The target was a bacteriocin immunity protein from Eubacteriales: MGNSEKLSRKEKRELVENNLLARVYDLILNEQTSEEERSNLVEFKNAVESGKDFQLETMKLAENLRQLALRKFKHKEKLSDEVSKFYMDISTTGLFEKNLAIGLCATKFWLQ

The starting design was an 80-residue minibinder: QELVDLHYEVDREAKKVVKKHAGSRIARIVRREFHRLDLAVLEFLLNFPLDGESDEEAEKEAERLMSLSRKLLKILKKLN

The predicted pose of the binder on its target:
């Protein structure tokens, strides 16, 4: 079997990050994605591609999508299905929860 | 709609406590506990049928989340 290649912790993280970015591209191109959702996803894509910290930008994206979801719920709407699934996936990761606990998030969205 | 309004209130109060107690263990605990509640509430809302029809299980879960939200809100207001 060819899946026994050992990856360093850094290489595993980079693989996860690349997969997340690929999902973001798919979501941006998905016709079901609303304009508001797409705008947030494009902002994330541009930020990480310009060299900003991937983990921090993921947390910013999650907060932006969370706020958008709540606004939509008040109008009896939802995030699109695939963006909803993406949001729950990124918000439940152990890395996300660790970063949240140590306060890595931009002070602005926690201290507003 | 009732759950959403309550969740906004918990969100606001949690942010106030985190700001007041910035860098403390209290702020870290509040971030964690609110995140747990937030995930549960949003998962419920994201799976809630838009046509407005609900069943007994959905109503029970909504009430459970309302109860948890009120309990956390009470604690947050005492910490603020």
């Amino acid at each position: 079997m060819g899946n026994s290649e050992k990856l360093s912790r850094k290489e595993k993280r980079e693989l996860v990050e690349n997969n997340l970015l690929a999902r973001v591209y798919d979501l941006i191109l998905n016709e079901q994605t609303s304009e508001e959702e797409r705008s947030n996803l494009v902002e994330f894509k541009n930020a990480v591609e310009s060299g900003k910290d991937f983990q921090l930008e993921t947390m910013k994206l999650a907060e932006n999508l969370r706020q958008l979801a709540l606004r939509k719920f008040k109008h009896k709407e939802k995030l699109s299905d695939e963006v909803s699934k993406f949001y729950m996936d990124i918000s439940t990761t152990g890395l996300f929860e660790k970063n949240l606990a140590i306060g890595l998030c931009a002070t602005k969205f926690w201290l507003q | 709609q009732e759950l959403v309004d309550l969740h906004y209130e918990v969100d606001r109060e949690a942010k106030k406590v985190v700001k007041k107690h910035a860098g403390s263990r209290i702020a870290r605990i509040v971030r964690r506990e609110f995140h747990r509640l937030d995930l549960a509430v949003l998962e419920f809302l994201l799976n809630f049928p838009l046509d407005g029809e609900s069943d007994e299980e959905a109503e029970k879960e909504a009430e459970r989340l309302m109860s948890l939200s009120r309990k956390l809100l009470k604690i947050l207001k005492k910490l603020n």

The binder laid its first two helices across a largely helical site. In the middle, target Arg66 formed salt bridges with binder Asp11 and Asp38. To one side, the end of binder helix 2 covered a hydrophobic patch around target Phe73, Leu79 and Met88; to the other, both helices reached target Trp110. The structures were computed, so every effect on binding described here is a prediction and not a measurement.

The first candidate, Arg31Ala, showed essentially unchanged predicted binding. On binder helix 2, the arginine had hydrogen-bonded to the backbone of target Leu100 and lain against Gly103 and Trp110. Alanine hardly reached the target, but binder Arg28 picked up target Gly103, perhaps compensating. The starting design remained the current lead.

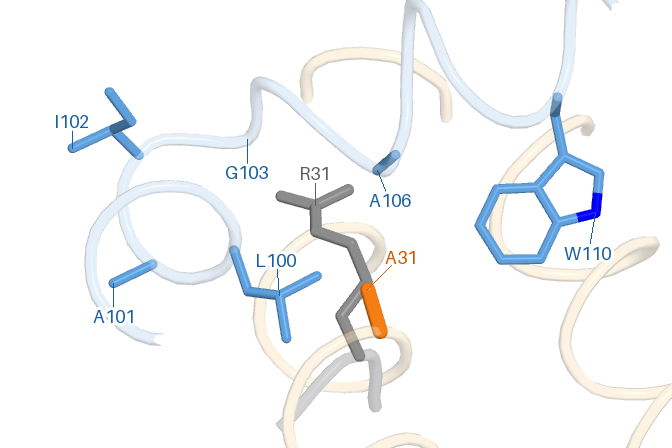
Arg31Ala near target Leu100, Gly103 and Trp110, with the old side chain in gray, the new in orange and target residues in blue. Each close-up shows one of several predicted models, with close polar atoms joined by dashes; the description keeps to bonds found in a majority of the models.

Glu43Ser, also on helix 2, was predicted to leave binding about the same. Glutamate had rested on target Met88 and serine only grazed it, which suggested that this contact contributed little.

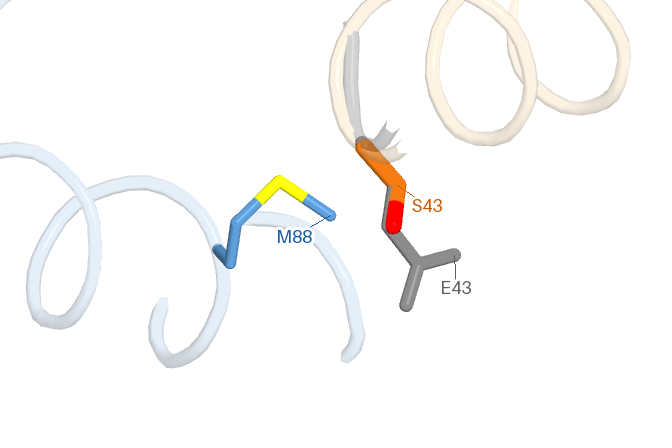
Glu43Ser beside target Met88.

With Tyr8Trp, Leu42Val, Leu46Asp and Leu50Trp together, affinity was expected to fall. Binder Trp8 lost target Lys74, binder Val42 exchanged target Arg66 and Tyr87 for Phe73, and binder Trp50 kept only target Lys76. Binder Asp46 hydrogen-bonded to target Ser84 but gave up Leu79 and Met88. A carboxylate in that greasy patch was plausibly costly, though no replacement could be blamed alone.

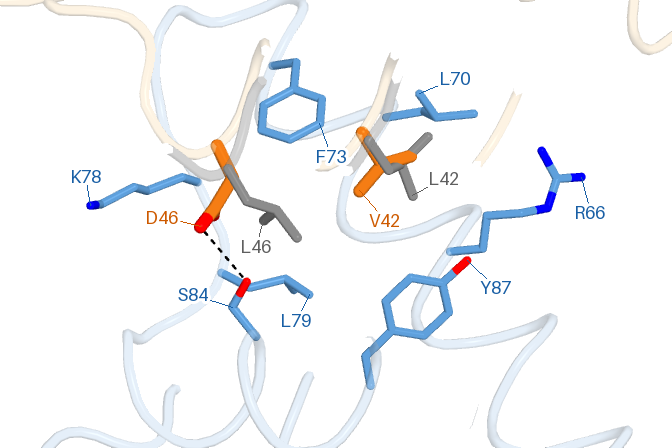
Leu46Asp and Leu42Val among target Arg66, Phe73, Leu79, Ser84 and Tyr87.

The candidate carrying Asp11Thr, on helix 1, underperformed the current lead in modeled binding. Aspartate had paired with target Arg66 and hydrogen-bonded to Gln67, whereas threonine offered just a hydrogen bond to Arg66. The missing negative charge was the likely cause.

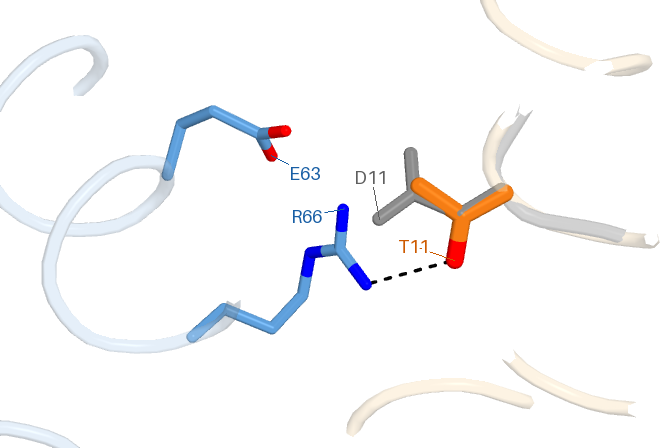
Asp11Thr near target Glu63 and Arg66, with the old binder laid onto the new pose.

After Gln1Arg, at the binder's amino terminus, computed binding moved downward. Glutamine had merely brushed target Lys74, and arginine found no lasting partner. Binder Leu46 also slipped off target Leu79, but the contacts gave no clear explanation.

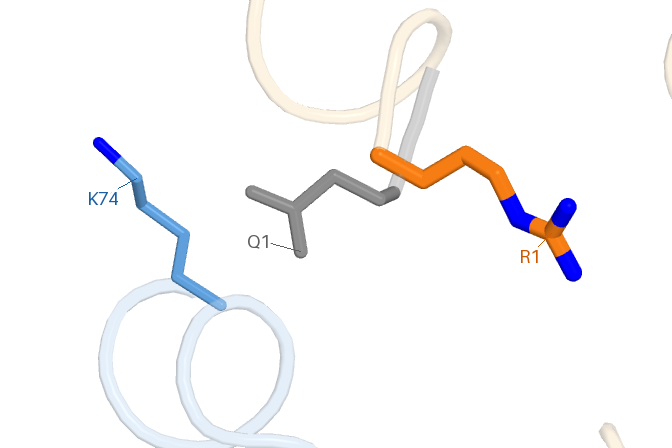
Gln1Arg with target Lys74.

Bearing Glu43Phe, the binder was predicted to bind about as strongly as before. The ring lay on target Met88 just as glutamate had, so extra hydrophobic bulk here apparently bought nothing.

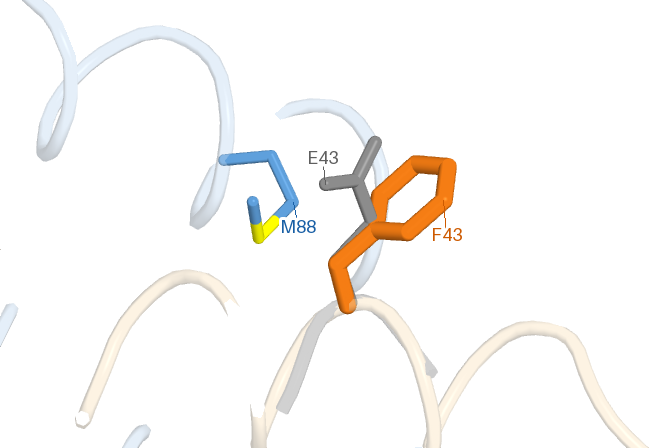
Glu43Phe beside target Met88.

The Leu46Phe candidate showed improved predicted binding and became the current lead. From the end of helix 2, leucine had touched target Phe73, Leu79, Ser84 and Met88. Phenylalanine kept those and the main-chain hydrogen bond to target Lys78, while also reaching Ala69 and Tyr87. The larger nonpolar ring seemed to fill this partly aromatic pocket more completely.

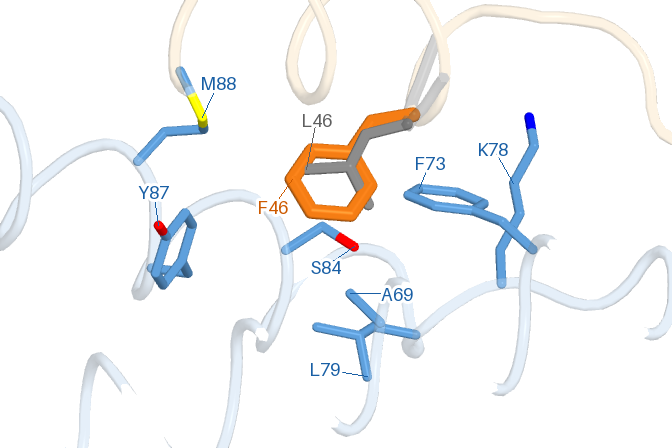
Leu46Phe among target Ala69, Phe73, Leu79, Tyr87 and Met88.

Asp11Glu was predicted to strengthen binding further and was carried forward too. Glutamate retained the salt bridge to target Arg66 and the hydrogen bond to Gln67, although it approached the like-charged Glu63. Binder Leu42 gained target Leu70, while binder Lys15 lost its salt bridge to target Glu63. The longer side chain may have met the arginine at a better angle, but the contacts were mixed.

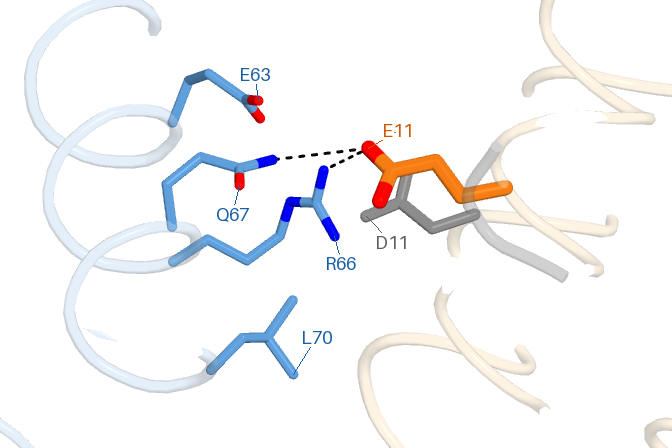
Asp11Glu with target Glu63, Arg66, Gln67 and Leu70.

With Leu42Met on helix 2, affinity was expected to hold steady. Methionine kept leucine's contacts with target Arg66, Leu70 and Tyr87 and added Phe73, while binder Leu39 lost target Met88. Either aliphatic side chain appeared adequate, and leucine stayed.

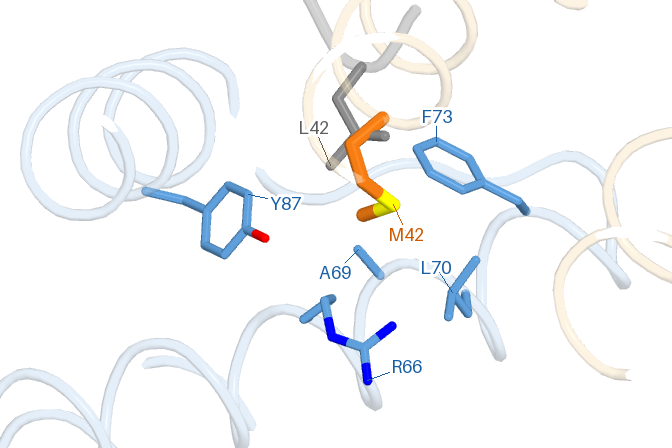
Leu42Met among target Arg66, Leu70, Phe73 and Tyr87.

A candidate combining Asp5Trp, Arg28Trp, Arg31Asn and Asp38Tyr fell far short of the current lead in predicted binding. The two aspartates had formed salt bridges with target Lys74 and Arg66, and both arginines had leaned on target Ala101. The altered binder could not be placed reliably, so neither its contacts nor the cause could be established.

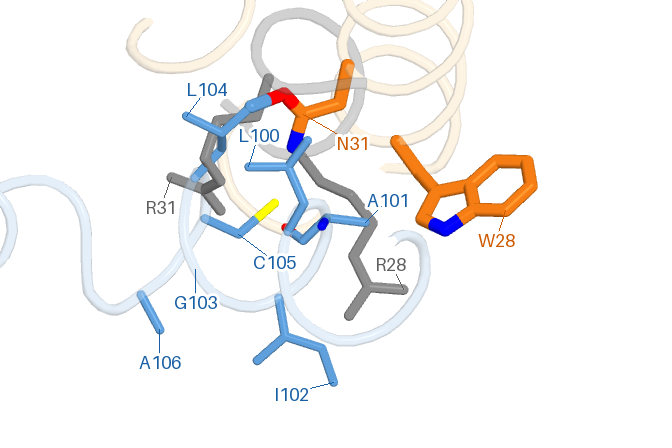
Arg31Asn and Arg28Trp with the target stretch from Leu100 to Ala106.

After Glu11Gln, Ala14Glu, Lys15Met and Phe46Tyr, computed binding moved sharply downward. Binder Gln11 made a hydrogen bond to target Arg66 in place of the salt bridge, and binder positions 14 and 15 both left target Trp110. Binder Tyr46 kept target Ser84 and the main-chain bond to Lys78 but lost the rest of the pocket, perhaps because its hydroxyl was hard to bury. Any of these could have contributed.

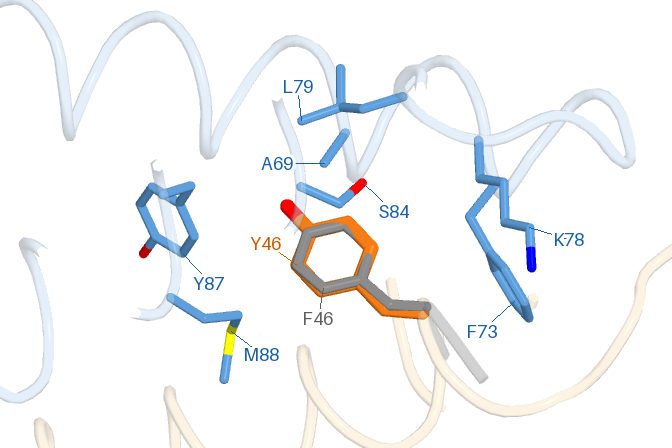
Phe46Tyr with target Phe73, Lys78, Ser84 and Tyr87.

Bearing Val4Gln, Glu11Tyr, His35Met and Leu50Trp, the binder was predicted to bind much less strongly. Binder Tyr11 hydrogen-bonded to target Glu63 and Gln67 but had no charge to offer Arg66. Binder His35 had nestled among target Ser91, Phe96, Glu97 and Leu100, hydrogen-bonding to the Ser91 backbone and Glu97; methionine abandoned these for target Trp110. Binder Gln4 and Trp50 met target Phe73, while helix 1 lost contacts with target Leu70 and Lys74. The cost could not be apportioned.

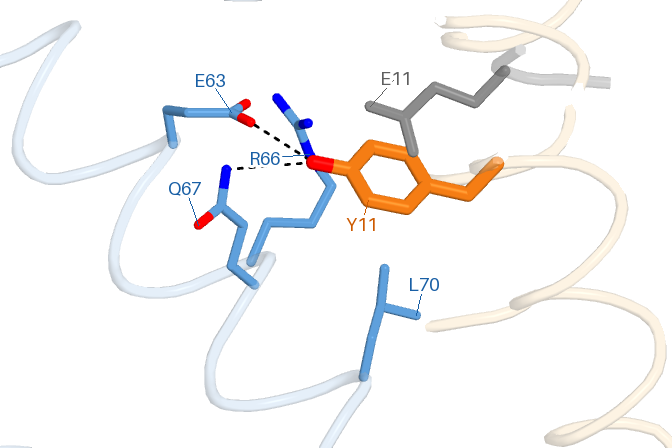
Glu11Tyr with target Glu63, Arg66 and Gln67.

The candidate with Tyr8Asn, Glu11Arg, Arg32Glu and Asp38Val showed greatly reduced predicted binding, and no trustworthy bound arrangement emerged. Binder Tyr8 had covered target Leu70 and Lys74, whereas binder Arg32 had been peripheral. Both acids facing target Arg66 were gone, one turned positive, so repulsion was a reasonable but untested explanation.

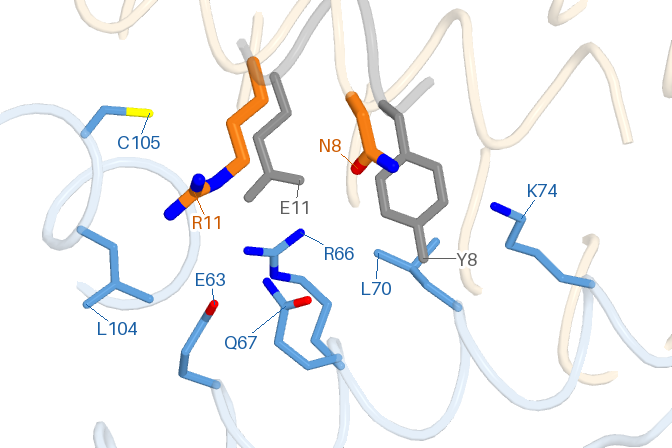
Glu11Arg and Tyr8Asn with target Glu63, Arg66, Leu70 and Lys74.

Together, Ser24Thr, Arg31Ala, Asp38Ser and Glu43Asp were predicted to leave binding roughly unchanged. Binder Thr24 and Ala31 made no persistent contacts, and binder Asp43 stayed on target Met88. Binder Ser38 gave up the salt bridge to target Arg66 and the hydrogen bond to Tyr87. That acid seemed dispensable here, possibly because binder Glu11 remained and binder Phe34 settled against the arginine. None of these replacements was kept.

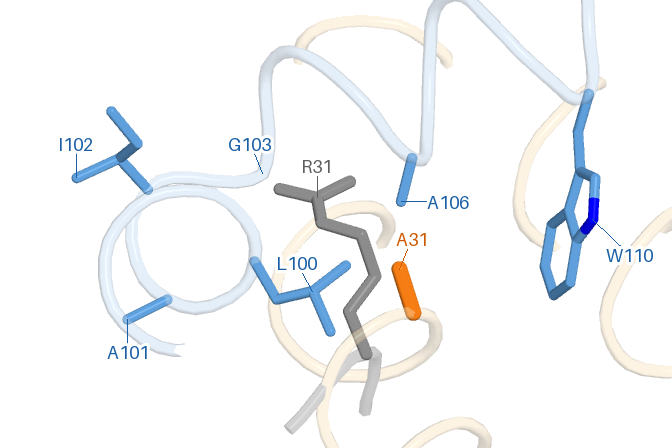
Arg31Ala near target Ala101, Gly103 and Ala106.

With Leu39Val on helix 2, affinity was expected to rise, and this candidate became the current lead. Leucine had touched target Met88, Ser91 and Thr92, whereas valine touched only Thr92. A smaller side chain may have eased crowding, but the contacts alone did not account for the gain.

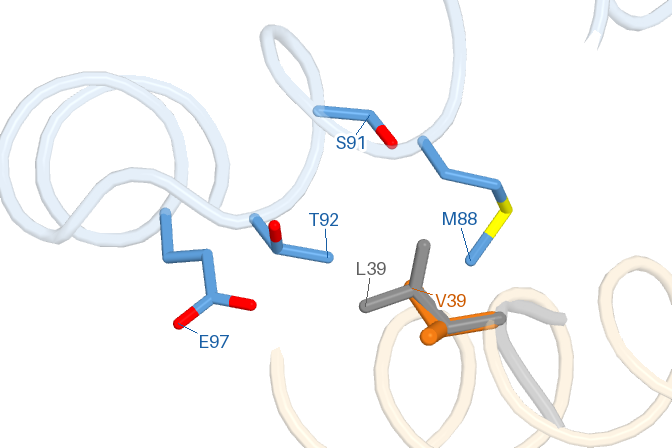
Leu39Val beside target Met88, Ser91 and Thr92.

The candidate carrying Leu50Ile matched the current lead in modeled binding and was set aside. In the loop after helix 2, isoleucine kept leucine's contacts with target Glu77 and Lys78 and added Lys76, to no evident benefit.

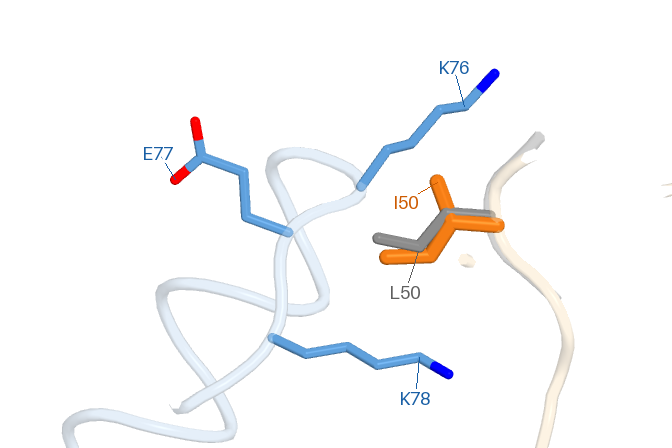
Leu50Ile alongside target Lys76, Glu77 and Lys78.

After Arg31Ala, Phe44Ala, Phe48Trp and Ser54Pro, computed binding moved downward. Binder Ala31 lost the hydrogen bonds to the backbone of target Leu100 and Ala101, and binder His35 let go of target Glu97. Binder Trp48 preserved the main-chain bond to target Lys78, and binder positions 44 and 54 stayed off the interface. Since Arg31Ala had been tolerated earlier, an effect of the other replacements on the binder's own fold was possible.

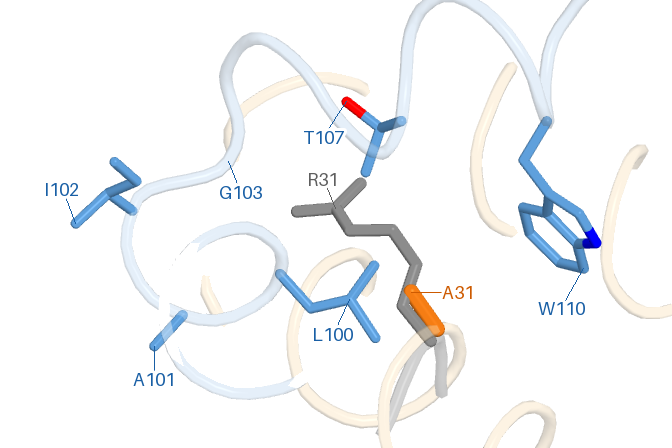
Arg31Ala near target Leu100, Ala101, Thr107 and Trp110.

Bearing Val18Tyr, Lys19Arg, Phe48Met and Leu50Ile, the binder was predicted to bind more strongly, and all four were carried forward. In the previous lead, positions 18 and 19 of helix 1 had no stable hold on the target. Now the tyrosine lay against target Ala106, Trp110 and Leu111, while the arginine touched Leu111 and hydrogen-bonded to the backbone of Trp110 and Gln112. Binder Met48 and Ile50 stayed with target Lys78. The extended helix 1 interface was the likeliest source of the gain, though it was not tested separately.

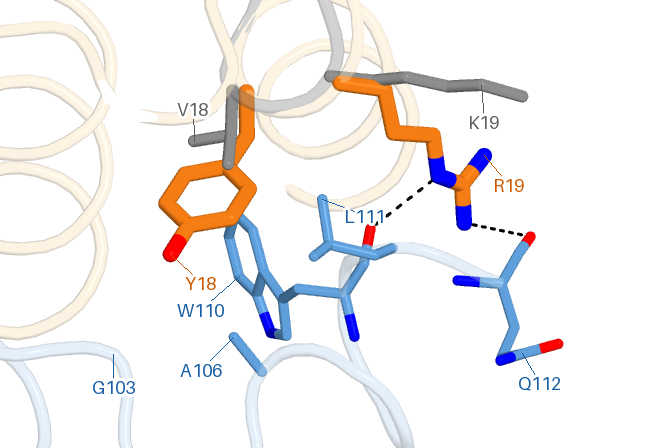
Val18Tyr and Lys19Arg with target Ala106, Trp110, Leu111 and Gln112.

The candidate with Tyr8Glu, Tyr18Val, Arg31Ala and Asp38Ser showed reduced predicted binding. Binder Glu8 lost the ring's packing on target Leu70 and Lys74 and formed a salt bridge to that lysine, while binder Asp5 lost its own. Binder Val18 still reached the same target residues as tyrosine, binder Ala31 traded target Leu100 and Trp110 for Cys105, and binder Ser38 scarcely met target Arg66. With so much changing, the loss could not be assigned to the reversal at position 18.

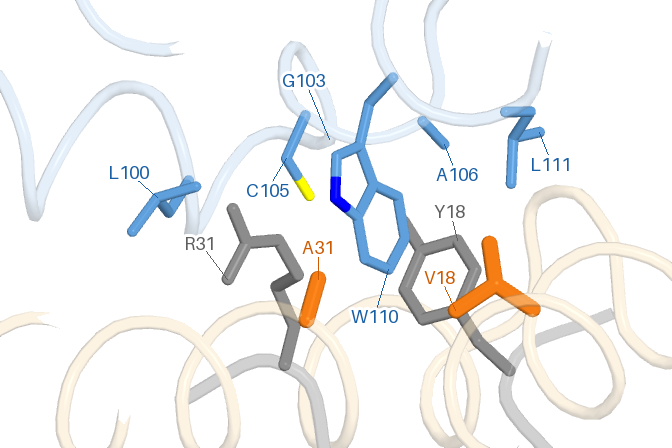
Tyr18Val and Arg31Ala with target Leu100, Cys105, Ala106, Trp110 and Leu111.

The best design overall, predicted to bind far better than the start, carried Asp11Glu, Val18Tyr, Lys19Arg, Leu39Val, Leu46Phe, Phe48Met and Leu50Ile: QELVDLHYEVEREAKKVYRKHAGSRIARIVRREFHRLDVAVLEFLFNMPIDGESDEEAEKEAERLMSLSRKLLKILKKLN

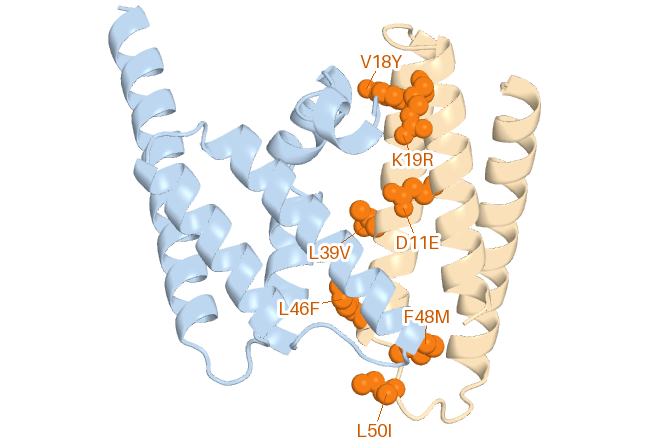
The final complex, with the target in pale blue, the binder in pale orange and side chains that differ from the start as orange spheres.

Against this target, the predictions most clearly favored three features of the binder, each supported by a single replacement. These were phenylalanine at position 46 for the pocket around target Phe73 and Tyr87, an acid at position 11 for target Arg66, preferably glutamate, and a compact valine at position 39 against target Thr92. They also favored tyrosine and arginine at binder positions 18 and 19, around target Trp110, though only as part of a combination.

The rest of the modeled interface rested on binder Asp5 and Tyr8 near target Lys74, binder His35 near target Glu97, and an aliphatic residue at binder position 42. Binder positions 31 and 43 tolerated quite different side chains, position 50 accepted isoleucine, and position 38 accepted serine in one combination. The predictions argued against removing the negative charge at binder position 11 or placing arginine at position 1 and, less certainly because other replacements came along, against aspartate or tyrosine at position 46 or giving up binder Tyr8 or His35.